Biochemist: A lone phenylalanine sits at one end of an arginine-rich, mostly helical site on our target, a SecA family profile domain-containing protein from Actinomycetota.

The target is: MGIGDFFKNLFNRSTHVDRVASYVIREHERGRSLTEILDDPYVKNRTTPQERDRLLDRPEVIRALGDDVVGQAKAET

The starting antibody Fv is: VH: EVQLVESGGGLVQPGGSLRLSCSASGFNFSIESMHWVRQVPGKGLVWISFTNDIGNKIAYADSVRGRFIISRDNAKNTLYLEMNNLRGEDTAVYYCARDDGPIADWGQGTLVTVSS VL: DIQLTQSPDSLAVSLGERATINCKSSQSLQYFNGPYAELNWYQQRPGQPPRLLIHWGSTRASGVPDRFSGSGFGTDFTLTITSLQAEDVAIYYCQQNLNFPITFGQGTKLEIK

A model of the two together, with the target as the first chain:
């Protein structure tokens, strides 16, 4: 695996995490709880635990879901 | 209720430029990744470009890299494609598409014709 | 780059019968070796934009009739259309969303026999 492949993989991965963030926001807007969404096979199969933690720190996620909802989800993990 | 409406297509000479717009409604545009995909009449679908929700992660097909510029204005719910140094092979219908996990919602397309 | 090859390039099927379209990927489309693939299927009727039928390998998109189904794993995927209707005359594309550049199969034209 060359250096070019390494950076391409990082880019690809970061775009998948962006899509998961969007999915979380959309599903929460549809009425699903954040805890349920984070256990969703789609989310778990496309993110590591570390990426999910960083996802919860994203300004757009916090803005859409609220500090209390995000804080509660972090405490339960 | 999701709507994507492309505009700005037309006839242009080789070496010319066009700017395509895609007006979005019926969803929260500011959190969605977006694509441009083109189709030469009678041929298959070819992906062109991608942008993430805030416009800081961008990808291009090799055939357009350096000539096309994708951008977005989240305040206006609009996606753009600036096309420079156009060639005959760029003649196609250009679709704007929403990335909803899969590429899920497509506009009706706008035709770009590059001919002398 | 991930190449997608569809087979057949075209097929003709009688009304009410079953159509099968295959998509072969040059690389596994399983993300994280998980159960879901980044493989989608689209229908394009004459003069219309593409319409998402199946995403994540086998999940039917909203509003898509039960007669459309997707299956497969890894590199081999299948779109199945049962009880073929006249409105199913279209070109069908598979598409991968695992890695850039995003790629489509070459398309399969479905006609009524």
């Amino acid at each position: 695996m060359g250096i070019g492949d390494f950076f391409k993989n990082l880019f690809n991965r970061s775009t998948h995490v962006d899509r998961v963030a969007s999915y979380v926001i959309r599903e929460h807007e549809r009425g699903r709880s954040l805890t349920e969404i984070l256990d969703d096979p789609y989310v778990k199969n496309r993110t590591t635990p570390q990426e999910r933690d960083r996802l919860l720190d994203r300004p757009e996620v916090i803005r859409a879901l609220g500090d209390d909802v995000v804080g509660q989800a972090k405490a339960e993990t | 209720e999701v709507q994507l409406v492309e505009s700005g297509g037309g006839l242009v000479q080789p070496g010319g430029s066009l700017r395509l717009s895609c007006s979005a409604s019926g969803f929260n545009f500011s959190i969605e990744s977006m694509h441009w995909v083109r189709q030469v009449p009678g041929k298959g679908l070819v992906w062109i470009s991608f942008t993430n929700d805030i416009g800081n992660k961008i990808a291009y097909a090799d055939s357009v890299r350096g000539r096309f510029i994708i951008s977005r204005d989240n305040a206006k719910n609009t996606l753009y494609l600036e096309m420079n140094n156009l060639r005959g092979e760029d003649t196609a219908v250009y679709y704007c598409a929403r990335d909803d996990g899969p590429i899920a919602d497509w506009g009706q397309g706008t035709l770009v014709t590059v001919s002398s | 780059d991930i190449q997608l090859t569809q087979s057949p390039d075209s097929l003709a099927v009688s009304l009410g019968e079953r159509a099968t379209i295959n998509c072969k990927s040059s690389q596994s489309l399983q993300y994280f070796n998980g159960p879901y693939a980044e493989l989608n299927w689209y229908q394009q009727r004459p003069g219309q934009p593409p319409r998402l039928l199946i995403h994540w390998g086998s999940t039917r998109a909203s509003g898509v009739p039960d007669r459309f189904s997707g299956s497969g794993f890894g590199t081999d995927f299948t779109l199945t259309i049962t009880s073929l209707q006249a409105e199913d005359v279209a070109i069908y594309y598979c598409q991968q969303n695992l890695n850039f550049p995003i790629t489509f199969g070459q398309g399969t034209k479905l006609e009524i026999k």

Structural biologist: All structures and binding effects here are predictions, not experimental results. H: and L: mark the binder's heavy and light chains, each numbered sequentially; unprefixed residues are the target's. Each variant builds on the template, the best design so far.

Biochemist: H:Phe50 rests on Thr15, L:Leu98's backbone hydrogen-bonds to His16, and L:Pro101 grazes Lys8. With H:Phe50Tyr + L:Leu98Pro + L:Pro101Ala, is the complex more or less stable?

Structural biologist: Far less stable, by prediction, with no reliable binding geometry. Moving a proline may distort the light chain's third loop.

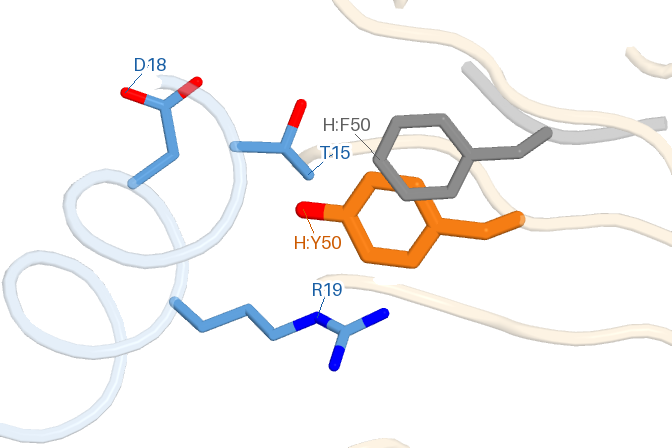
H:Phe50Tyr near Thr15, Asp18 and Arg19, with the old side chain gray, the new orange and the target blue. In every panel, a dashed line is a polar contact in that particular model; the text counts only contacts that most of the models share.

Biochemist: H:Glu32 salt-bridges Arg26; L:Tyr31 and L:Glu38 meet His16 and Arg46. Does H:Glu32Lys + L:Tyr31Asp + L:Glu38Asn bind more tightly?

Structural biologist: No, predicted binding is far weaker, and the placement uncertain. Two arginines lose their acidic partners, and lysine probably repels Arg26.

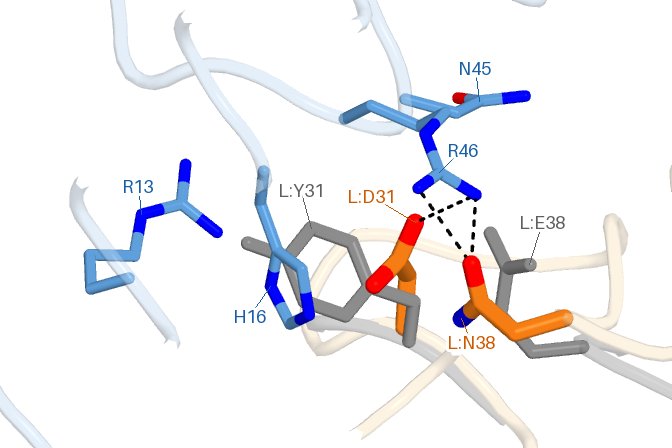
L:Tyr31Asp + L:Glu38Asn near His16 and Arg46.

Biochemist: H:Phe50 touches Thr15, H:Gly101 skims Arg19, Arg26 and Tyr42, and L:Asn99 hydrogen-bonds to Asn12. Does H:Phe50Tyr + H:Gly101Val + L:Asn99Lys disrupt association?

Structural biologist: No, modelled association is about the same, so the template stays. Tyrosine keeps Thr15, and valine's packing against Arg19 and Tyr42 may offset the bond lysine loses.

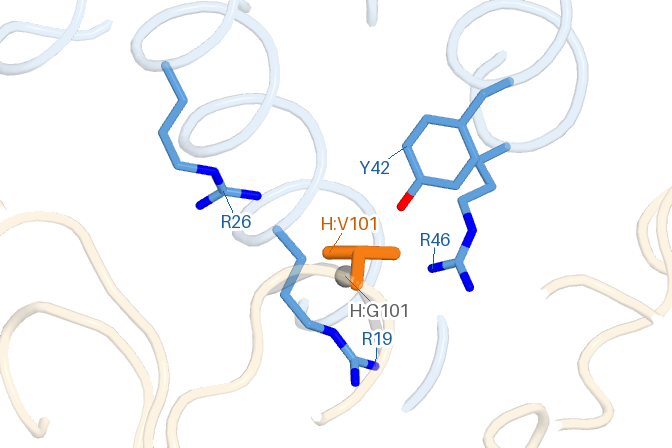
H:Gly101Val near Arg19, Arg26 and Tyr42.

Biochemist: H:Glu32 and H:Asp100 salt-bridge Arg26, while H:Ile54 has no steady partner. How does H:Glu32Asp + H:Ile54Phe + H:Asp100Glu affect the complex's stability?

Structural biologist: It is predicted to be more stable, and this becomes the template. H:Asp32 keeps its bridge, H:Glu100 retains only a backbone bond to Arg26, and H:Phe54 reaches Glu60. That added packing may explain the gain.

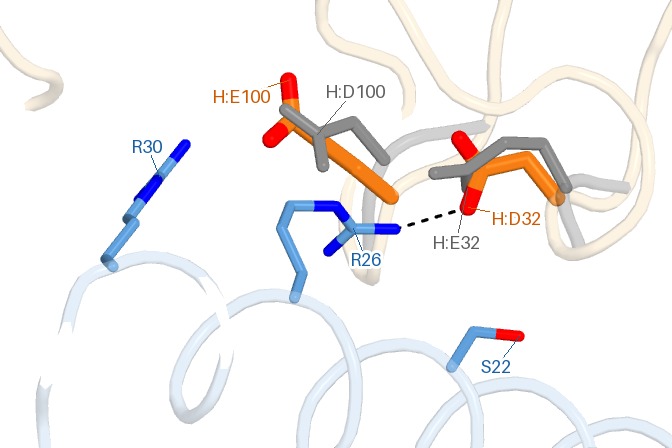
H:Asp100Glu + H:Glu32Asp near Ser22, Arg26 and Arg30.

Biochemist: H:Ala59 and L:Phe100 touch Phe11; L:Tyr31 lies against His16, Asn45 and Arg46. Does H:Ala59Phe + L:Tyr31Trp + L:Phe100Trp tighten binding?

Structural biologist: No, computed binding is much weaker. L:Trp31 keeps His16 and Arg46, but the other two rings meet Thr15 and lose Phe11, perhaps through crowding.

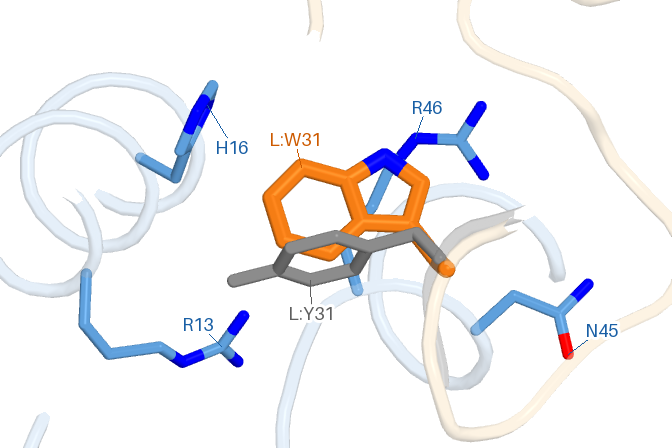
L:Tyr31Trp near Arg13, His16 and Arg46.

Biochemist: Take those same three positions, plus H:Asp99, which salt-bridges Arg19. Does H:Ala59Val + H:Asp99Ser + L:Tyr31Phe + L:Phe100Thr disrupt association?

Structural biologist: Yes, severely in the prediction, which settles on no trustworthy arrangement. Removing both Arg19's counter-charge and the ring beside Phe11 is a plausible cause.

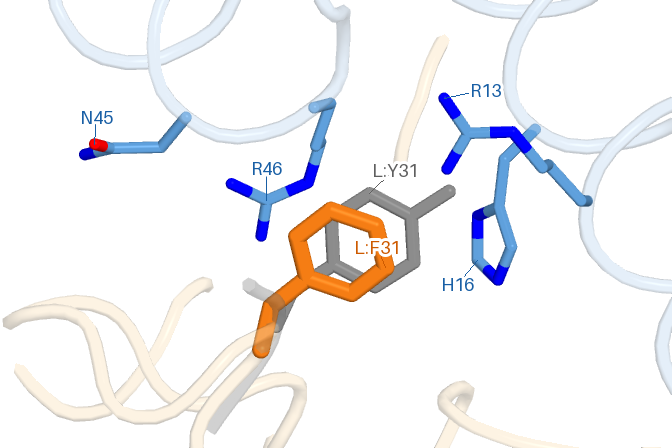
L:Tyr31Phe overlaid on the template's pose, near His16 and Arg46.

Biochemist: H:Ile31 contacts Ser22 and Ile25, H:Glu100 bonds to Arg26, L:Tyr31 touches His16 and Arg46, and L:Phe100 covers Phe11. Would H:Ile31Leu + H:Glu100Arg + L:Tyr31Asn + L:Phe100Tyr make the complex more or less stable?

Structural biologist: Far less stable, as modelled. Leucine and tyrosine preserve the old contacts, and asparagine engages Asn45. H:Arg100 hardly reaches Arg26, suggesting charge repulsion.

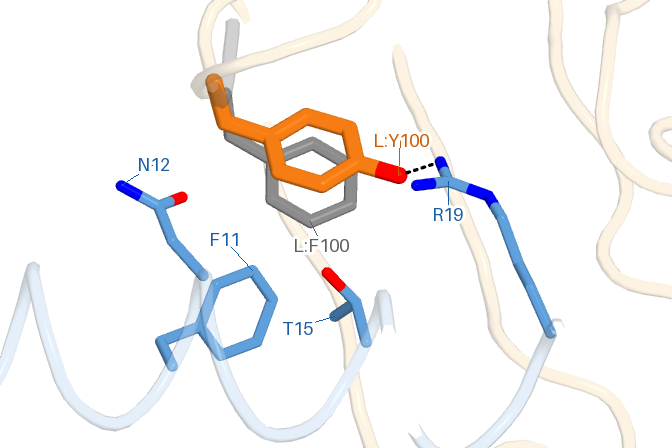
L:Phe100Tyr near Phe11, Thr15 and Arg19.

Biochemist: H:Asp32 pairs with Arg26, L:Tyr31 and L:Glu38 meet Arg46, and L:Tyr36 touches Pro41. Does H:Asp32Glu + L:Tyr31Phe + L:Tyr36His + L:Glu38Leu bind more tightly?

Structural biologist: No, far less tightly by prediction. The binder shifts and all four positions lose steady contact, possibly because leucine cannot balance Arg46's charge.

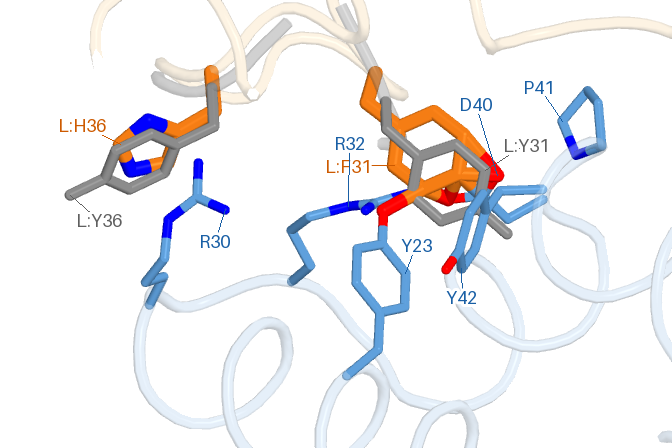
L:Tyr31Phe + L:Tyr36His near Pro41 and Tyr42, with the template overlaid on the variant's pose.

Biochemist: L:Pro35 touches Asn45, L:Leu98 bonds to His16, and L:Phe100 spans Phe11 and Thr15. Does L:Pro35Ala + L:Leu98Asp + L:Phe100Leu disrupt association?

Structural biologist: Yes, predicted association weakens. The backbone bond to His16 survives, but the smaller side chains give up packing against Asn45 and Thr15, the likely cost.

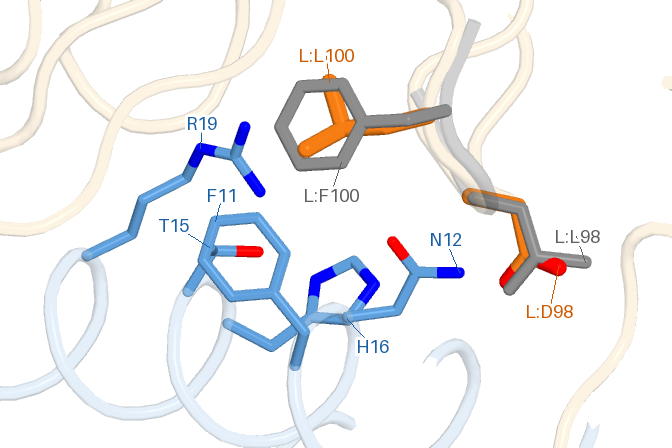
L:Phe100Leu + L:Leu98Asp near Phe11, Thr15 and His16.

Biochemist: H:Ser33 grazes Arg19, L:Tyr31 and L:Phe32 flank Arg46, and L:Tyr36 touches Pro41. With H:Ser33Leu + L:Tyr31Asn + L:Phe32Leu + L:Tyr36Ala, is the complex more or less stable?

Structural biologist: More stable, as computed, and this becomes the template. H:Leu33 packs against Asp18, L:Asn31 hydrogen-bonds to Arg13, L:Leu32 adds Thr48, and L:Ala36 meets Asn45. Smaller light-chain residues may fit this surface better, though no swap earns the credit alone.

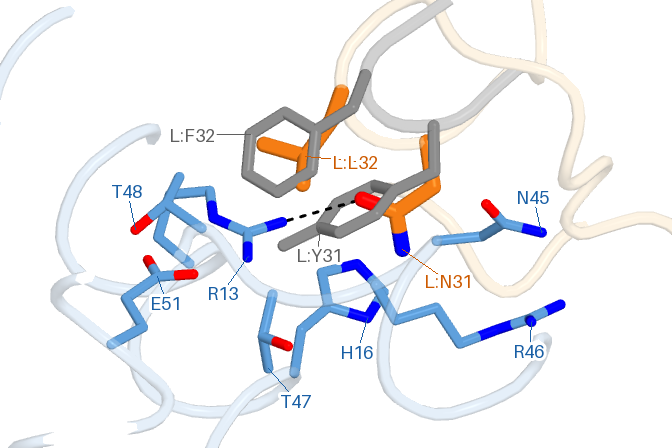
L:Phe32Leu + L:Tyr31Asn near Arg13, Arg46 and Thr48.

Biochemist: H:Asp53 sits near the like-charged Asp18 and Glu60, L:Asn33 has no steady partner, and L:Asn97 hydrogen-bonds to Arg19. Does H:Asp53Asn + L:Asn33Ser + L:Asn97Ser disrupt association?

Structural biologist: No, predicted association is essentially unaffected, and the template stays. Relieving the repulsion may compensate for losing the Arg19 bond.

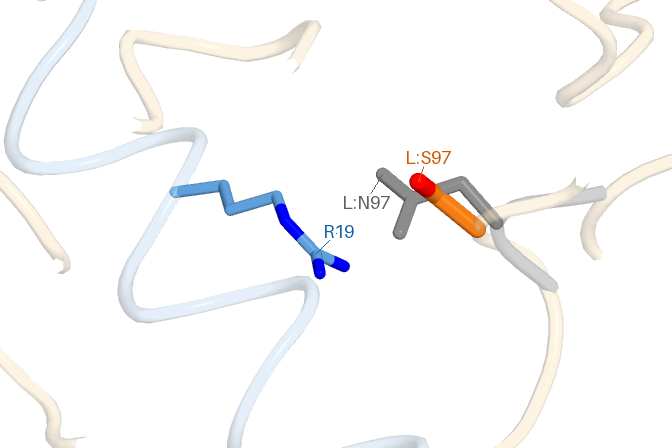
L:Asn97Ser near Arg19.

Biochemist: H:Asp32 salt-bridges Arg26, L:Leu32 spans Arg13 and Arg46 through Thr48, and L:Leu98 bonds to His16. Does H:Asp32His + L:Leu32Ile + L:Leu98His tighten binding?

Structural biologist: No, modelled binding is far weaker. The His16 bond persists, but the salt bridge becomes a hydrogen bond, isoleucine misses Thr48, and H:Asn52 releases Asp18. These losses probably add up.

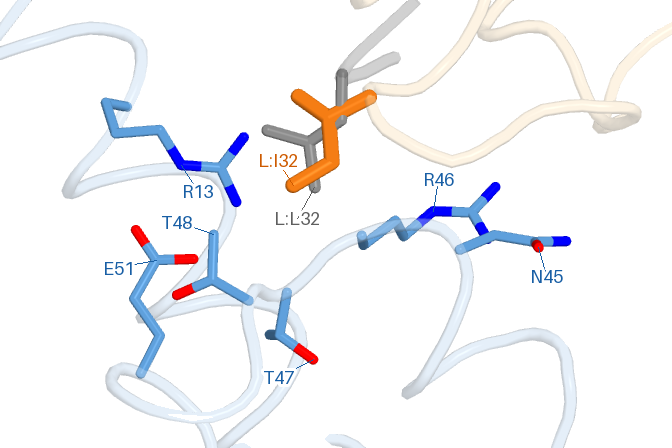
L:Leu32Ile near Arg13, Arg46 and Thr48.

Biochemist: H:Phe50 covers Phe11 and Thr15, H:Gly101 skims Arg19 and Tyr42, and L:Asn31 bonds to Arg13. How stable is the complex with H:Phe50Met + H:Gly101Tyr + L:Asn31Arg?

Structural biologist: Predicted stability falls sharply. Tyrosine gains contacts including His16, Val20 and Arg46, but methionine loses Thr15 and the binder shifts, breaking bonds to Asp18 and Arg26. The bulky ring may displace it.

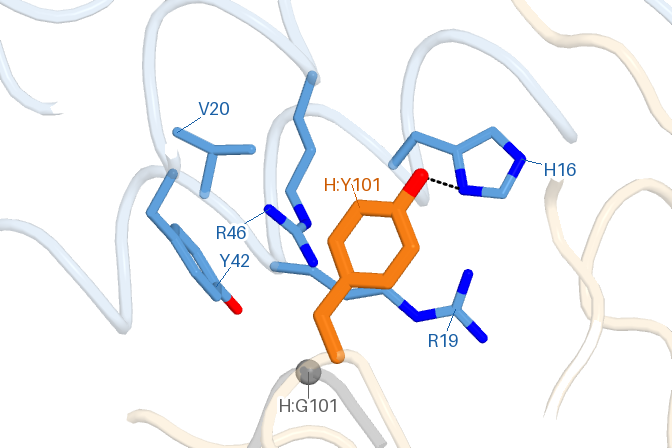
H:Gly101Tyr near His16, Arg19 and Tyr42.

Biochemist: H:Ile31 contacts Ser22 and Ile25, H:Asp32 pairs with Arg26, L:Asn31 with Arg13, and L:Leu98 with His16. Does H:Ile31His + H:Asp32Tyr + L:Asn31Gln + L:Leu98Asn bind more tightly?

Structural biologist: No, less tightly in the model. Histidine hydrogen-bonds to Glu29 and glutamine to His16, apparently too little to repay the lost salt bridge and Asp18 contacts.

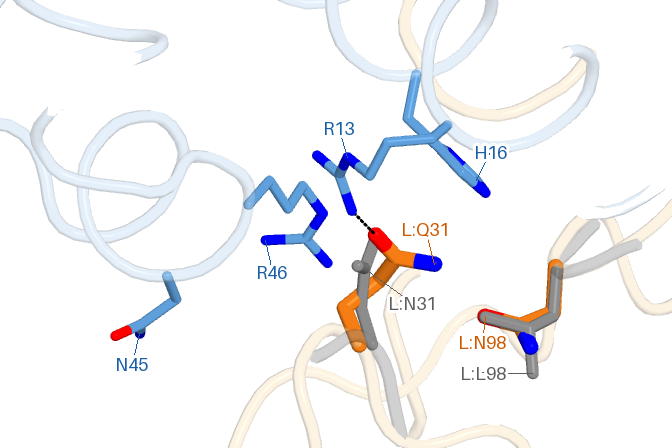
L:Asn31Gln + L:Leu98Asn near Arg13, His16 and Arg46.

Biochemist: H:Asn52 hydrogen-bonds to Asp18, L:Leu32 lies along Arg46 through Thr48, and L:Phe100 covers Phe11 and Thr15. Does H:Asn52Phe + L:Leu32Ser + L:Phe100Arg disrupt association?

Structural biologist: Yes, it is expected to weaken. Phenylalanine touches Asp18 but cannot hydrogen-bond, serine only grazes Arg13, and arginine loses Thr15. Each could contribute.

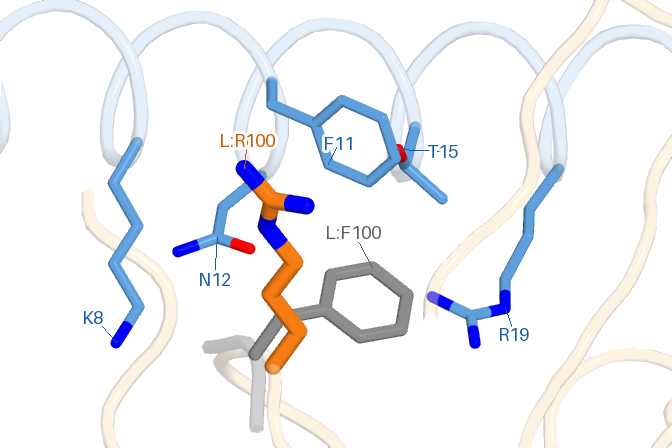
L:Phe100Arg near Phe11, Asn12 and Thr15.

Biochemist: H:Phe50 and L:Phe100 share Phe11 and Thr15, while H:Gly101 skims Tyr42. Would H:Phe50Ile + H:Gly101Tyr + L:Phe100Met leave the complex more or less stable?

Structural biologist: Far less stable by prediction, with no dependable structure. Removing both rings from Phe11 while adding bulk at the glycine may spoil the fit.

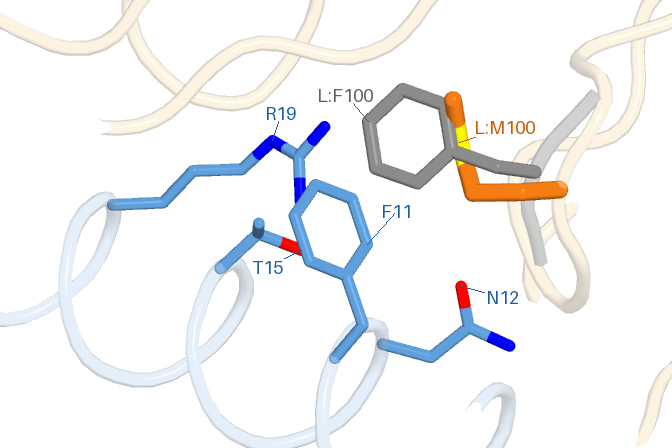
L:Phe100Met overlaid on the template's pose, near Phe11 and Thr15.

Biochemist: H:Asp53 and H:Arg98 face like charges, L:Leu32 lies along Arg46 through Thr48, and L:Pro35 touches Asn45. Does H:Asp53Ser + H:Arg98Tyr + L:Leu32Gln + L:Pro35Glu tighten binding?

Structural biologist: No, computed binding is far weaker. Tyrosine hydrogen-bonds to Arg26 and glutamine to Arg13, but the light chain's first loop loses much of its packing, probably outweighing any charge relief.

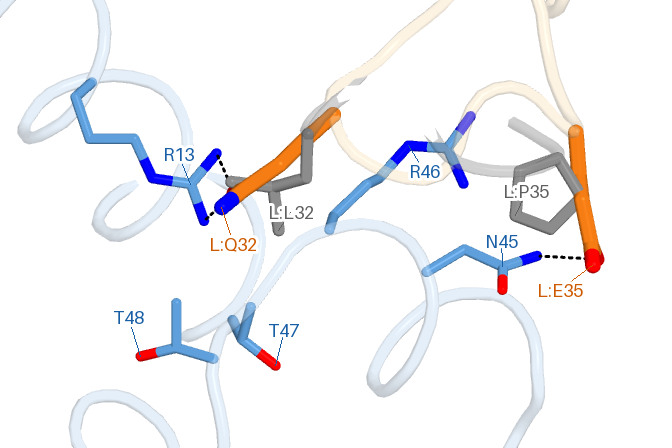
L:Leu32Gln + L:Pro35Glu near Arg13, Asn45 and Arg46.

Biochemist: H:Asn52 bonds to Asp18, L:Pro35 touches Asn45, L:Ala37 grazes Arg46, and L:Phe100 covers Phe11 and Thr15. Does H:Asn52Ser + L:Pro35Gly + L:Ala37Gly + L:Phe100Leu disrupt association?

Structural biologist: Yes, predicted association weakens. Serine loses the Asp18 bond, leucine misses Thr15, and the glycines may loosen their loop.

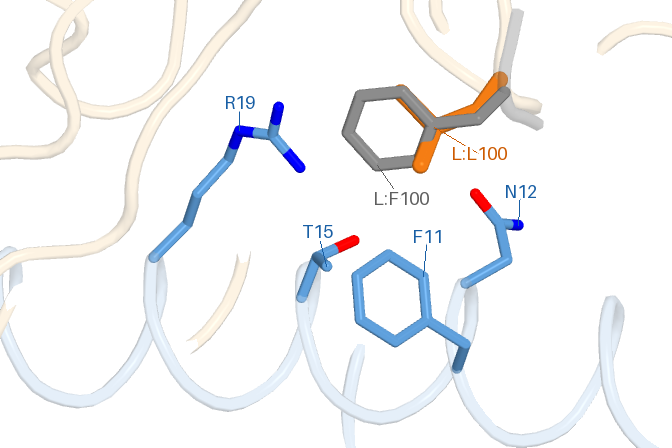
L:Phe100Leu near Phe11, Asn12 and Thr15.

Biochemist: Which design comes out best?

Structural biologist: The one carrying H:Glu32Asp + H:Ser33Leu + H:Ile54Phe + H:Asp100Glu + L:Tyr31Asn + L:Phe32Leu + L:Tyr36Ala, predicted to bind far better than the start.

Its sequence is: VH: EVQLVESGGGLVQPGGSLRLSCSASGFNFSIDLMHWVRQVPGKGLVWISFTNDFGNKIAYADSVRGRFIISRDNAKNTLYLEMNNLRGEDTAVYYCARDEGPIADWGQGTLVTVSS VL: DIQLTQSPDSLAVSLGERATINCKSSQSLQNLNGPAAELNWYQQRPGQPPRLLIHWGSTRASGVPDRFSGSGFGTDFTLTITSLQAEDVAIYYCQQNLNFPITFGQGTKLEIK

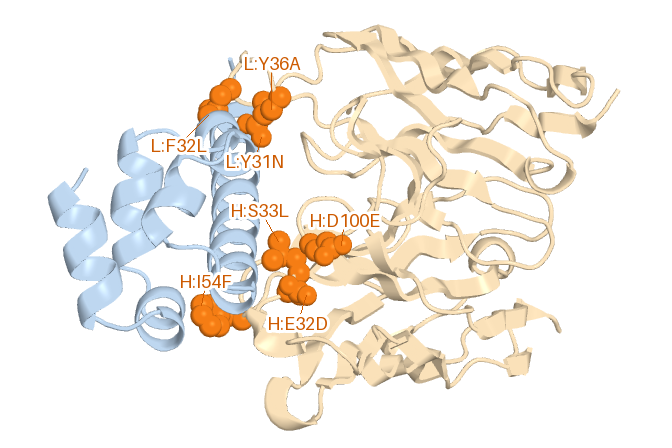
The final complex, with the target pale blue, the binder pale orange and the swapped side chains as orange spheres.

Biochemist: So what does this target want from a binder?

Structural biologist: The predictions favor acids facing its arginines: H:Asp32 for Arg26, H:Asp99 for Arg19 and L:Glu38 for Arg46. Around Phe11 and Thr15 they favor the rings of H:Phe50 and L:Phe100, with a small H:Ala59 nearby. Asp18 takes polar partners, H:Asn52 and H:Lys57, while H:Leu33 and H:Phe54 add packing. The surface from Arg13 to Thr48 suits a compact, polar L:Asn31 beside a hydrophobic L:Leu32.

They disfavor removing those acids, replacing L:Phe100 or H:Asn52, making L:Leu32 polar, or putting tyrosine in place of H:Gly101. Because the swaps always come in groups, each of these preferences remains an inference.